The site on the circadian clock protein KaiB posed a problem of mixed chemistry. A binder had to cover exposed proline, valine and phenylalanine side chains while accommodating the polar and charged groups scattered around them.

KaiB sequence: MKQQDLNSEKKPKEKQKKSDKDKWILRLYVAGQTPKAVTAFDNLTKICEDQLKGKYAIEVIDLMKNPQLGAADQIFALPTLVRKLPVPVRKIIGDLSNTERVLIGLDLRPAE

Starting antibody Fv: VH: EVQLQQSGPVLVKPGASVKISCKASGYTSTDDFMHWVRQSNGKSLEWIGRIDIENGKPSYKHNFKDKASLTVDKSSSTAYMELHSLTSEDSAVYYCARGAFEYWGQGTTLTVSS VL: QAVVTQESALTTSPGETVTLTCRSSTGAVGNGHIVNWVQEKPDHLFTGLIAGTSNRLPGVPARFSGSLIGDKAALTITGAQTEDEAIYFCALLFAGVWVFGGGTKLTVL

Modelled complex:
Amino acid sequence: MKQQDLNSEKKPKEKQKKSDKDKWILRLYVAGQTPKAVTAFDNLTKICEDQLKGKYAIEVIDLMKNPQLGAADQIFALPTLVRKLPVPVRKIIGDLSNTERVLIGLDLRPAE
Amino acid sequence: EVQLQQSGPVLVKPGASVKISCKASGYTSTDDFMHWVRQSNGKSLEWIGRIDIENGKPSYKHNFKDKASLTVDKSSSTAYMELHSLTSEDSAVYYCARGAFEYWGQGTTLTVSS
Amino acid sequence: QAVVTQESALTTSPGETVTLTCRSSTGAVGNGHIVNWVQEKPDHLFTGLIAGTSNRLPGVPARFSGSLIGDKAALTITGAQTEDEAIYFCALLFAGVWVFGGGTKLTVL
Repeated sequence: MKQQDLNSEKKPKEKQKKSDKDKWILRLYVAGQTPKAVTAFDNLTKICEDQLKGKYAIEVIDLMKNPQLGAADQIFALPTLVRKLPVPVRKIIGDLSNTERVLIGLDLRPAE
Repeated sequence: EVQLQQSGPVLVKPGASVKISCKASGYTSTDDFMHWVRQSNGKSLEWIGRIDIENGKPSYKHNFKDKASLTVDKSSSTAYMELHSLTSEDSAVYYCARGAFEYWGQGTTLTVSS
Repeated sequence: QAVVTQESALTTSPGETVTLTCRSSTGAVGNGHIVNWVQEKPDHLFTGLIAGTSNRLPGVPARFSGSLIGDKAALTITGAQTEDEAIYFCALLFAGVWVFGGGTKLTVL
């Protein structure tokens, strides 16, 4: 239902935008709830709680019925993690079971 | 079409162990979990754990880690849950369920008589 | 430990739209949760309805839809039918553990 927002004349709160700019935005693309998909989800959540607690949002996108939802991030393998923010965009394919590779791929640890 | 057929009702004394089976037919893939869930008091559902059907690796909710043992026999398409050291508080209906909980077995009633 | 809360009972009439909700004690249900919905009919007949928040499972009538509303997951039945009288559970995955809500008994009069 579309609705015109009669309160649209109000100014946005700038303080809230600053808090949102520091937040990591992560998308995890999956096809159903296979063991690989669930493993990737579990591993991602553990990493985020350990490294990014209070500073992240994870969006889980299930492509089982609508693979077109992956087109914007050019998803052609599953599961795939995409970091949308902070820029630059990063992609990691697989179940995220190698914690060190994931931390490096997300720029949470230097590549040595 | 996937169908899950569980073993029949069980009546045992406290301290016993039982093994419940869940035979799948119509399987199109082993790339899936089999979950085990129990229902007590006719309403509450409690997730016990799951097993990766392909590699046999189980995982459990913490409070069931010493209560349940999950296995799978891929050649017979049968998953098993063994329940240990039973008490009257374990009396419930036990279900197997596929991956996203889309298909469920008919349930196995377990009665532990005090 | 996480507690998943649903309405204990709701009553509707044939043709009405009804929405069932699913709340988590750990915070908003949304990003970072996998959400499934299950129907229990009499004689312990369990069937999956929705997987992954909004994906209708095969064979599930189109009147069933899943969504996020505010900080909750929701199951909406648009045009309820008498055969929809059942108990509805949500299940949430977080940190490797599935937690079921207490179930909502839907009565269709």

All structures and binding effects here were computed estimates that only experiments could confirm. Numbering runs sequentially along each chain. Antibody residues are marked VH or VL, and unmarked residues belong to KaiB.

In the starting model, VH Phe33 lay against Pro35 and Val38, VL Ile34 and VL Leu93 covered Phe41, and VH Arg50 formed a salt bridge with Asp42. This design was the first reference, the best-so-far design on which a mutant was built and against which it was judged.

## Mutant 1

For binding to KaiB, VH Ala100 to Val with VL Pro58 to Phe was predicted to be severely detrimental. VH Ala100, in CDR-H3, had rested against Gln33, while VL Pro58 had no consistent contact. The mutant could not be placed reliably. Crowding at Gln33 or a disturbed CDR-L2 might have been responsible.

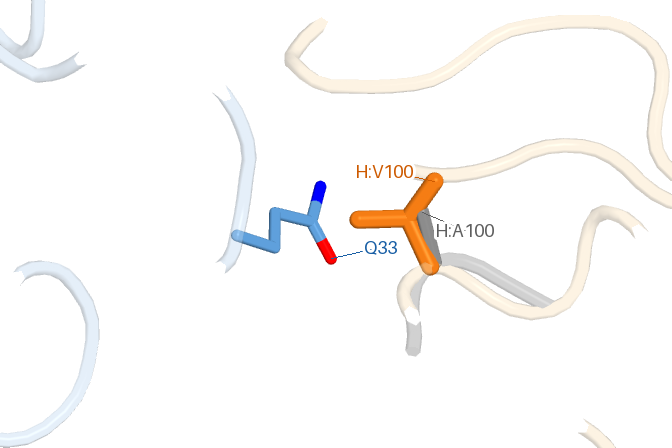
VH Ala100 to Val beside Gln33, overlaid on the reference pose, with the old side chain gray, the new one orange and KaiB residues blue. Only one of the repeated predictions is pictured each time, with dashes for its possible hydrogen bonds; the text follows the consensus of the predictions, so the two can differ.

## Mutant 2

On a quick computed pass, VH Gly99 to Ile with VL Asn55 to Phe seemed to hurt binding badly. VH Gly99 had grazed Gln33, and VL Asn55 had brushed Asp62 and Lys65. Both replacements brought hydrophobic bulk near polar groups, a possible reason why no dependable pose emerged.

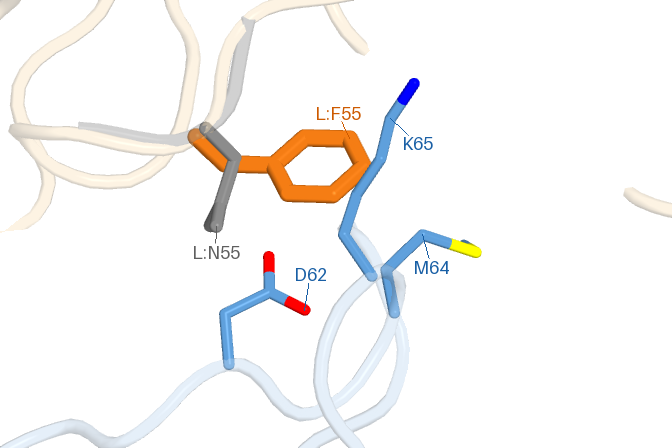
VL Asn55 to Phe with Asp62, Met64 and Lys65, overlaid on the reference pose.

## Mutant 3

The sequence containing VL Gly32 to Lys and VL Ser54 to Asp was predicted to bind more tightly. In CDR-L1, VL Gly32 had made a backbone-to-backbone hydrogen bond with Ile58; the lysine instead formed a salt bridge with Glu49. VL Asp54 just reached Lys65, where the serine had made no lasting contact.

Complementary charges plausibly outweighed the contacts lost, those of VL Ile34 and VL Trp98 with Gln33 and of VL Arg56 with Lys65. Neither replacement was tested alone, and both entered the reference.

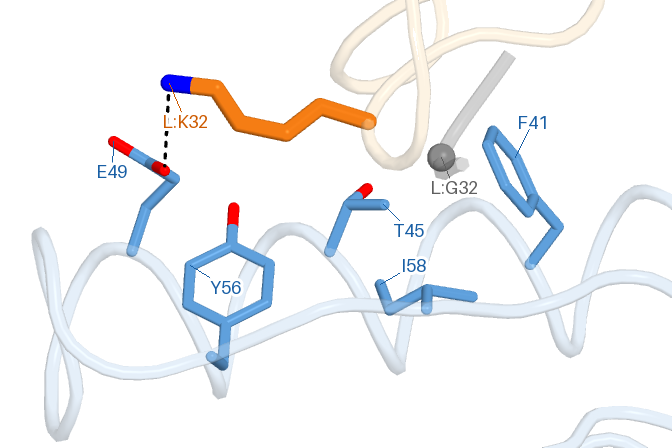
VL Gly32 to Lys with Phe41, Thr45, Glu49, Tyr56 and Ile58.

## Mutant 4

Given VL Ala95 to Val, predicted binding stayed level. The CDR-L3 alanine had skimmed Asp42 and Thr45, whereas valine packed against Thr45 and Lys46. Extra contact with this polar helix face apparently earned little, so alanine stayed.

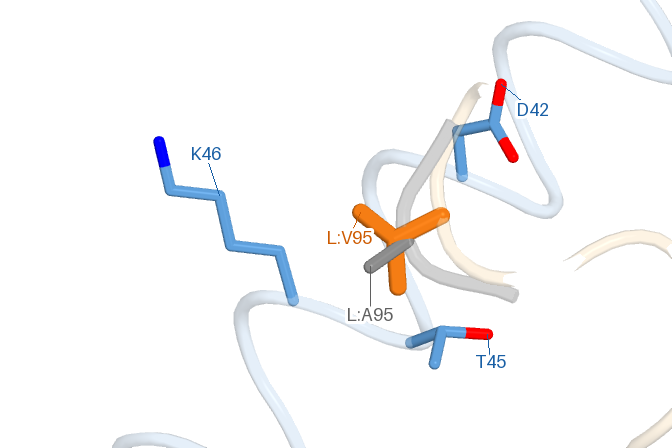
VL Ala95 to Val with Asp42, Thr45 and Lys46.

## Mutant 5

VH Asp32 to Gly with VL Asn55 to Val sent modelled binding far below the reference. VH Asp32 had lightly touched Gln33 and Pro35, and VL Asn55 by then lay against Lys65. No reliable complex was found. Glycine may have loosened CDR-H1, or valine may have suited the lysine poorly.

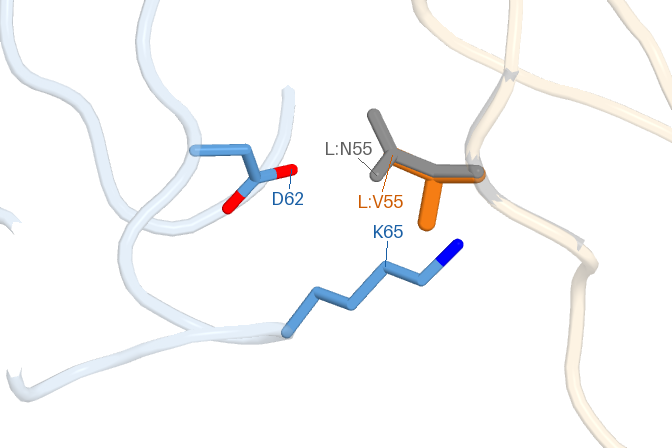
VL Asn55 to Val with Asp62 and Lys65, overlaid on the reference pose.

## Mutant 6

The mutant with VH Asp32 to Ala and VH Asp52 to Ile was predicted to bind more strongly than the reference. VH Ala32 kept only a faint touch on Pro35, and VH Ile52, in CDR-H2, packed on that proline as the aspartate had. With contacts so similar, shedding charge near a nonpolar ring was only a tentative explanation. Both replacements were carried forward.

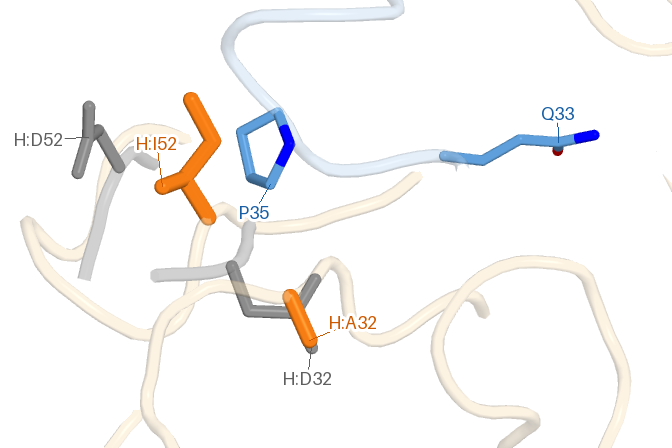
VH Asp52 to Ile and VH Asp32 to Ala with Gln33 and Pro35.

## Mutant 7

VH Asp31 to Gln with VL Asn36 to His was computed to be highly detrimental to binding. VH Asp31 had sat against Thr34, and VL Asn36 had hydrogen-bonded to Gln33. The mutant's pose was uncertain. A histidine ring may not have reproduced the amide's bonding geometry, though either replacement could have caused the loss.

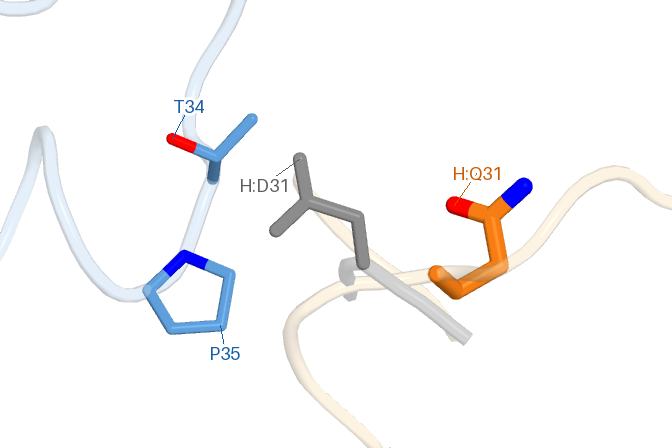
VH Asp31 to Gln with Thr34 and Pro35, overlaid on the reference pose.

## Mutant 8

VH Ala100 to Leu seemed, in the model, to hurt binding. Leucine still met Gln33, but the pose shifted and the hydrogen bond from VL Asn36 to Gln33 broke. New contacts, from VL Asn55 to Lys65 and from VL Phe94 to Thr45 and Glu49, did not compensate. The larger side chain probably lacked room.

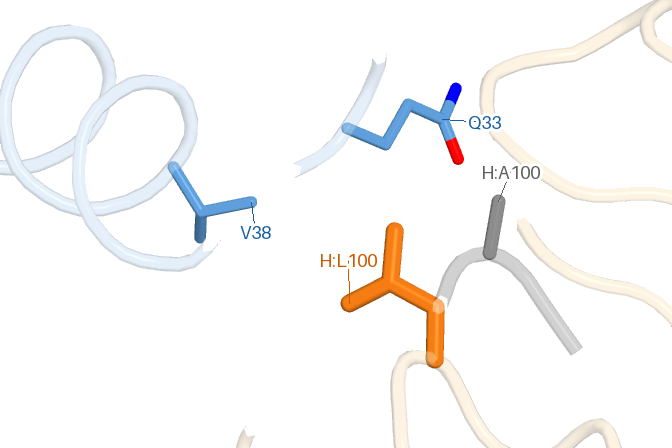
VH Ala100 to Leu with Gln33 and Val38.

## Mutant 9

The sequence containing VL Gly96 to Asn bound more loosely in the prediction. The CDR-L3 glycine had hydrogen-bonded through its backbone to Asp42, which asparagine scarcely touched. VL Asn31 gained contact with Ala57 and VL Asn55 with Asp62, without making up the difference. Glycine likely let the backbone approach the carboxylate closely.

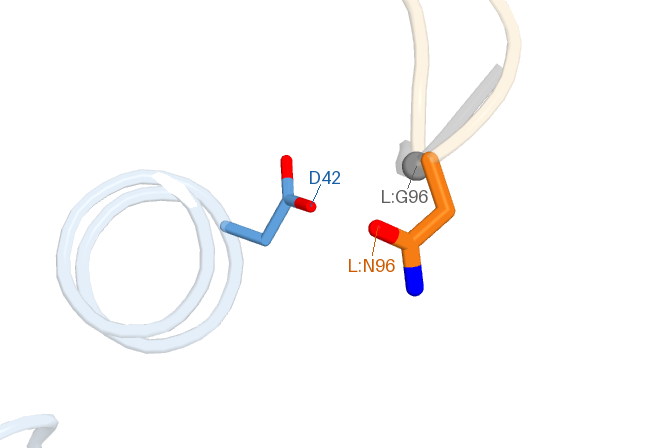
VL Gly96 to Asn with Asp42.

## Mutant 10

With VH Ile52 to Glu, expected binding held steady. Glutamate packed on Pro35 as isoleucine had, perhaps through its methylene groups. This argued against a strict need for an uncharged residue here. Isoleucine was retained.

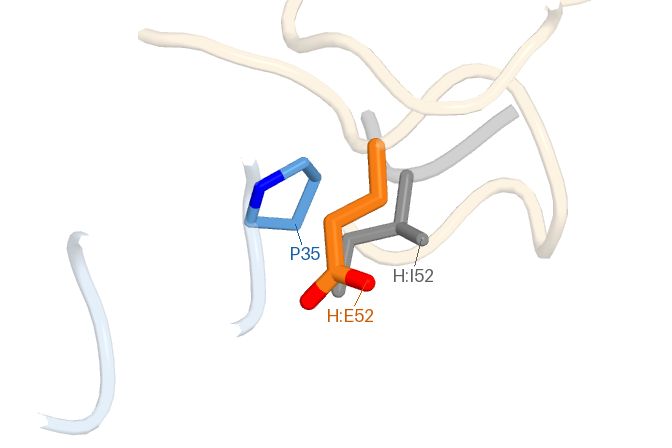
VH Ile52 to Glu with Pro35.

## Mutant 11

VH Asp31 to Trp with VL Gly96 to Met put predicted binding well under the reference. The original residues had supplied packing on Thr34 and the backbone bond to Asp42. With large side chains at both positions, no trustworthy pose remained, possibly because of crowding.

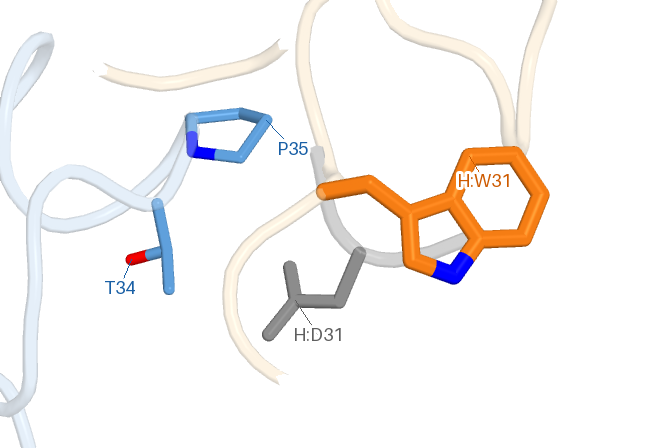
VH Asp31 to Trp with Thr34 and Pro35, overlaid on the reference pose.

## Mutant 12

The VL Phe94 to His mutant was modelled as binding more strongly than the reference. Neither ring made steady contact with KaiB. However, VL Asn31 now packed on Tyr56 and Ala57 and hydrogen-bonded to the Ile58 backbone. The effect seemed indirect, with the CDR-L3 histidine perhaps helping CDR-L1 settle against this strand. The mutant became the reference.

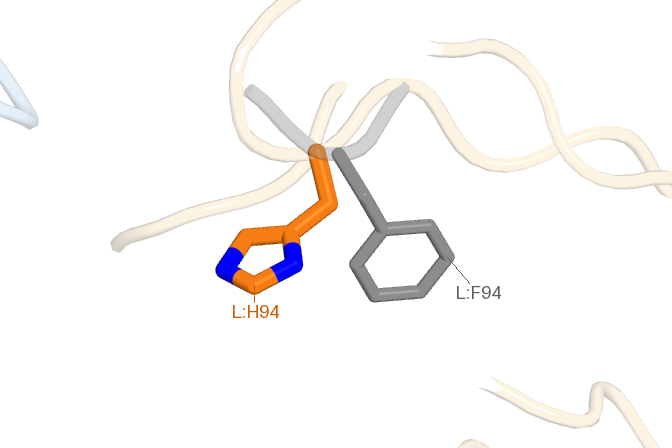
VL Phe94 to His, with no KaiB residue close enough to be drawn.

## Mutant 13

For predicted binding, VH Ile52 to Asn with VL Lys32 to His was very detrimental. VH Asn52 kept the Pro35 contact. VL Lys32 had been lying against Glu49, but histidine instead packed on Ile58 and made a backbone-to-backbone hydrogen bond with it. VL Asn31 lost its packing and hydrogen bond with Tyr56. The rearranged CDR-L1 looked the likelier cause, although the replacements were not separated.

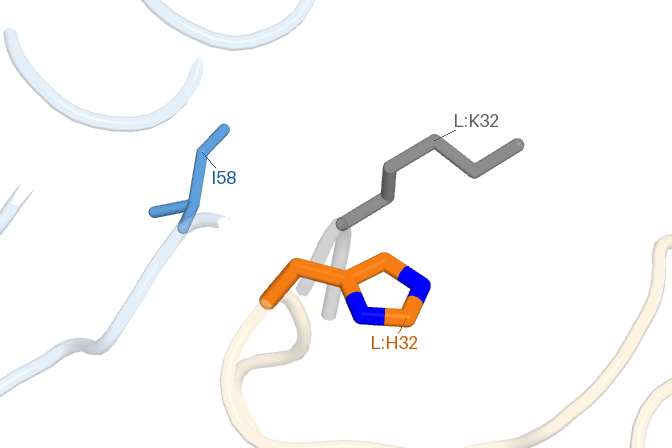
VL Lys32 to His with Ile58, the reference binder overlaid on the mutant's pose.

## Mutant 14

At a glance, VH Ala100 to Tyr seemed to damage computed binding greatly. Tyrosine still touched Gln33, and a like-charge approach between VL Arg56 and Lys65 disappeared. These contacts did not explain the loss, though it fitted the inference that this position had little room.

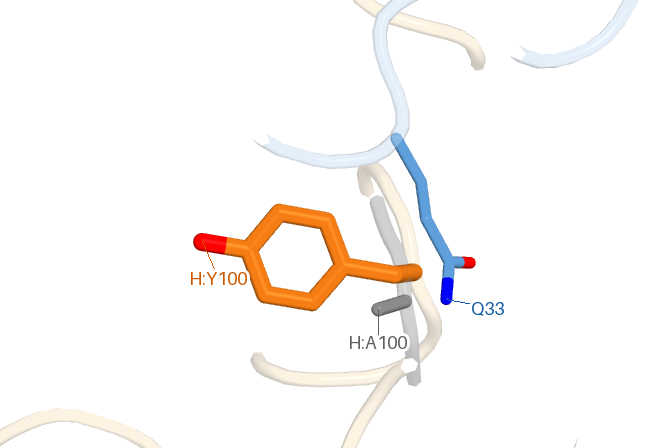
VH Ala100 to Tyr with Gln33.

## Mutant 15

The sequence containing VH Phe33 to Ala and VL Gly96 to Leu was expected to bind far more loosely. The CDR-H1 phenylalanine had covered Pro35 and Val38, and the glycine had bonded to Asp42. No credible pose was obtained. Alanine presumably left the nonpolar patch uncovered, while leucine may have obstructed the backbone's approach.

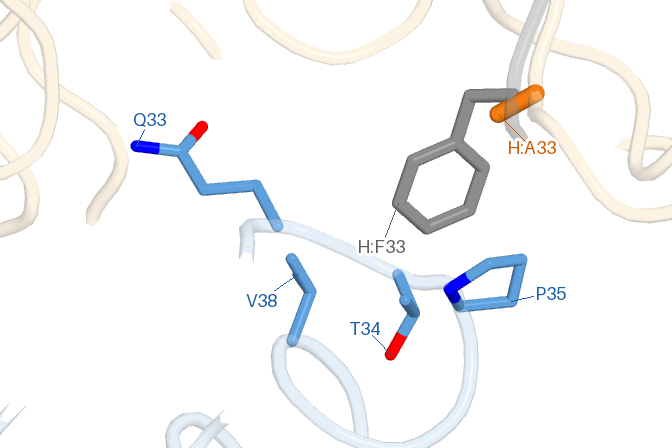
VH Phe33 to Ala with Gln33, Thr34, Pro35 and Val38, overlaid on the reference pose.

## Mutant 16

Given VH Asp31 to Tyr and VH Phe33 to Leu, predicted binding dropped steeply. These CDR-H1 positions had together contacted Thr34, Pro35 and Val38, and the mutant found no well-defined placement. Leucine may have been a poor substitute for a flat ring against proline, or tyrosine a poor fit beside Thr34.

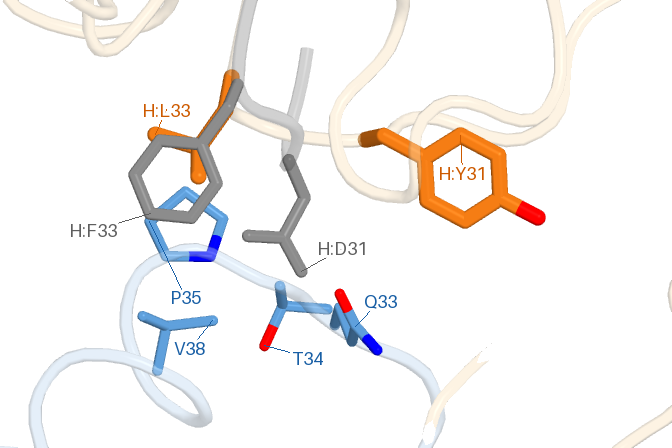
VH Phe33 to Leu and VH Asp31 to Tyr with Gln33, Thr34, Pro35 and Val38, overlaid on the reference pose.

## Mutant 17

VH Ile52 to Tyr with VL Gly96 to Thr took computed binding sharply down from the reference. Tyrosine remained on Pro35, and threonine touched Asp42 without the backbone hydrogen bond. VL Trp98 regained Gln33, but VH Asp31 left Thr34. Losing the Asp42 bond plausibly contributed, as in mutant 9.

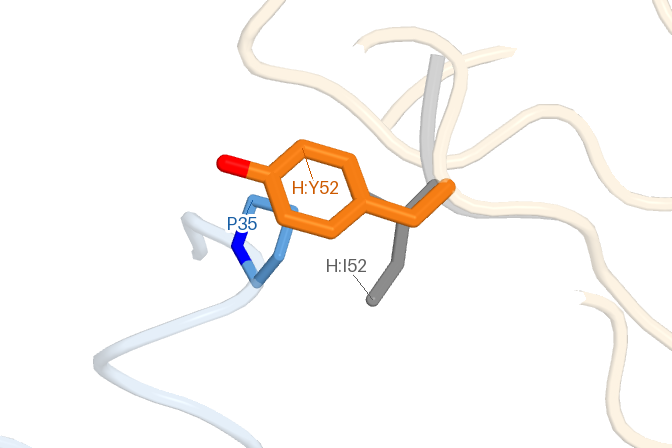
VH Ile52 to Tyr with Pro35.

## Mutant 18

The VL His33 to Val mutant was predicted to bind less strongly than the reference. Both side chains only grazed Phe41, but VL Asn31 lost its hydrogen bond to the Ile58 backbone. The histidine may have helped hold CDR-L1 in shape.

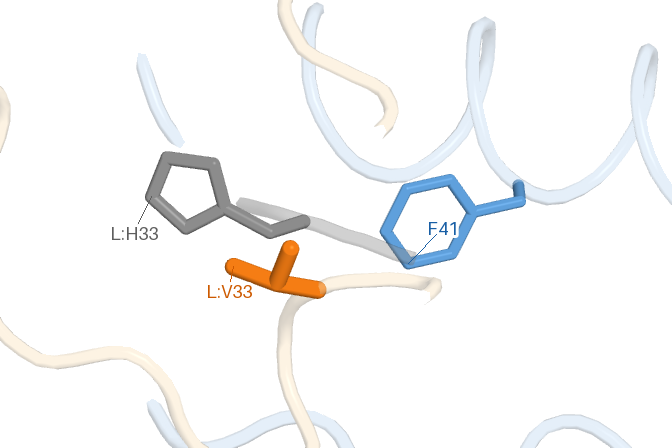
VL His33 to Val with Phe41.

## The resulting design

Mutant 12 was the best overall, with a confidently modelled interface and far better predicted binding than the start. It carried VH Asp32 to Ala, VH Asp52 to Ile, VL Gly32 to Lys, VL Ser54 to Asp and VL Phe94 to His.

Final sequence: VH: EVQLQQSGPVLVKPGASVKISCKASGYTSTDAFMHWVRQSNGKSLEWIGRIIIENGKPSYKHNFKDKASLTVDKSSSTAYMELHSLTSEDSAVYYCARGAFEYWGQGTTLTVSS VL: QAVVTQESALTTSPGETVTLTCRSSTGAVGNKHIVNWVQEKPDHLFTGLIAGTDNRLPGVPARFSGSLIGDKAALTITGAQTEDEAIYFCALLHAGVWVFGGGTKLTVL

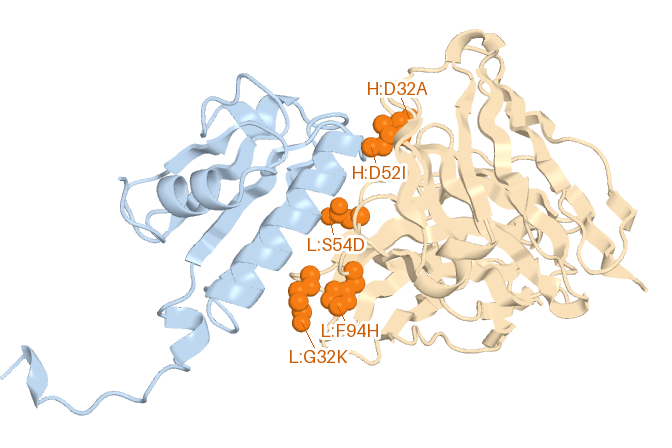
The whole final complex, with KaiB pale blue, the antibody pale orange and side chains differing from the start as orange spheres.

The predictions favored a small residue at VH 100 beside Gln33, and glycine at VL 96 for the backbone bond to Asp42. They also favored VL Asn31 bonded to the Tyr56 and Ile58 backbone, apparently supported by histidines at VL 33 and VL 94. At VH 52, isoleucine and glutamate served about equally against Pro35.

VL Ile34 covered Phe41 and was never varied. Evidence from paired replacements alone supported aromatic VH Phe33 over Pro35 and Val38, VH Asp31 at Thr34, the VL Asn36 amide at Gln33, and positive VL Lys32 toward Glu49. The models argued against bulk at VH 100, side chains at VL 96 and, less certainly, hydrophobic replacements at VL 55 near Lys65.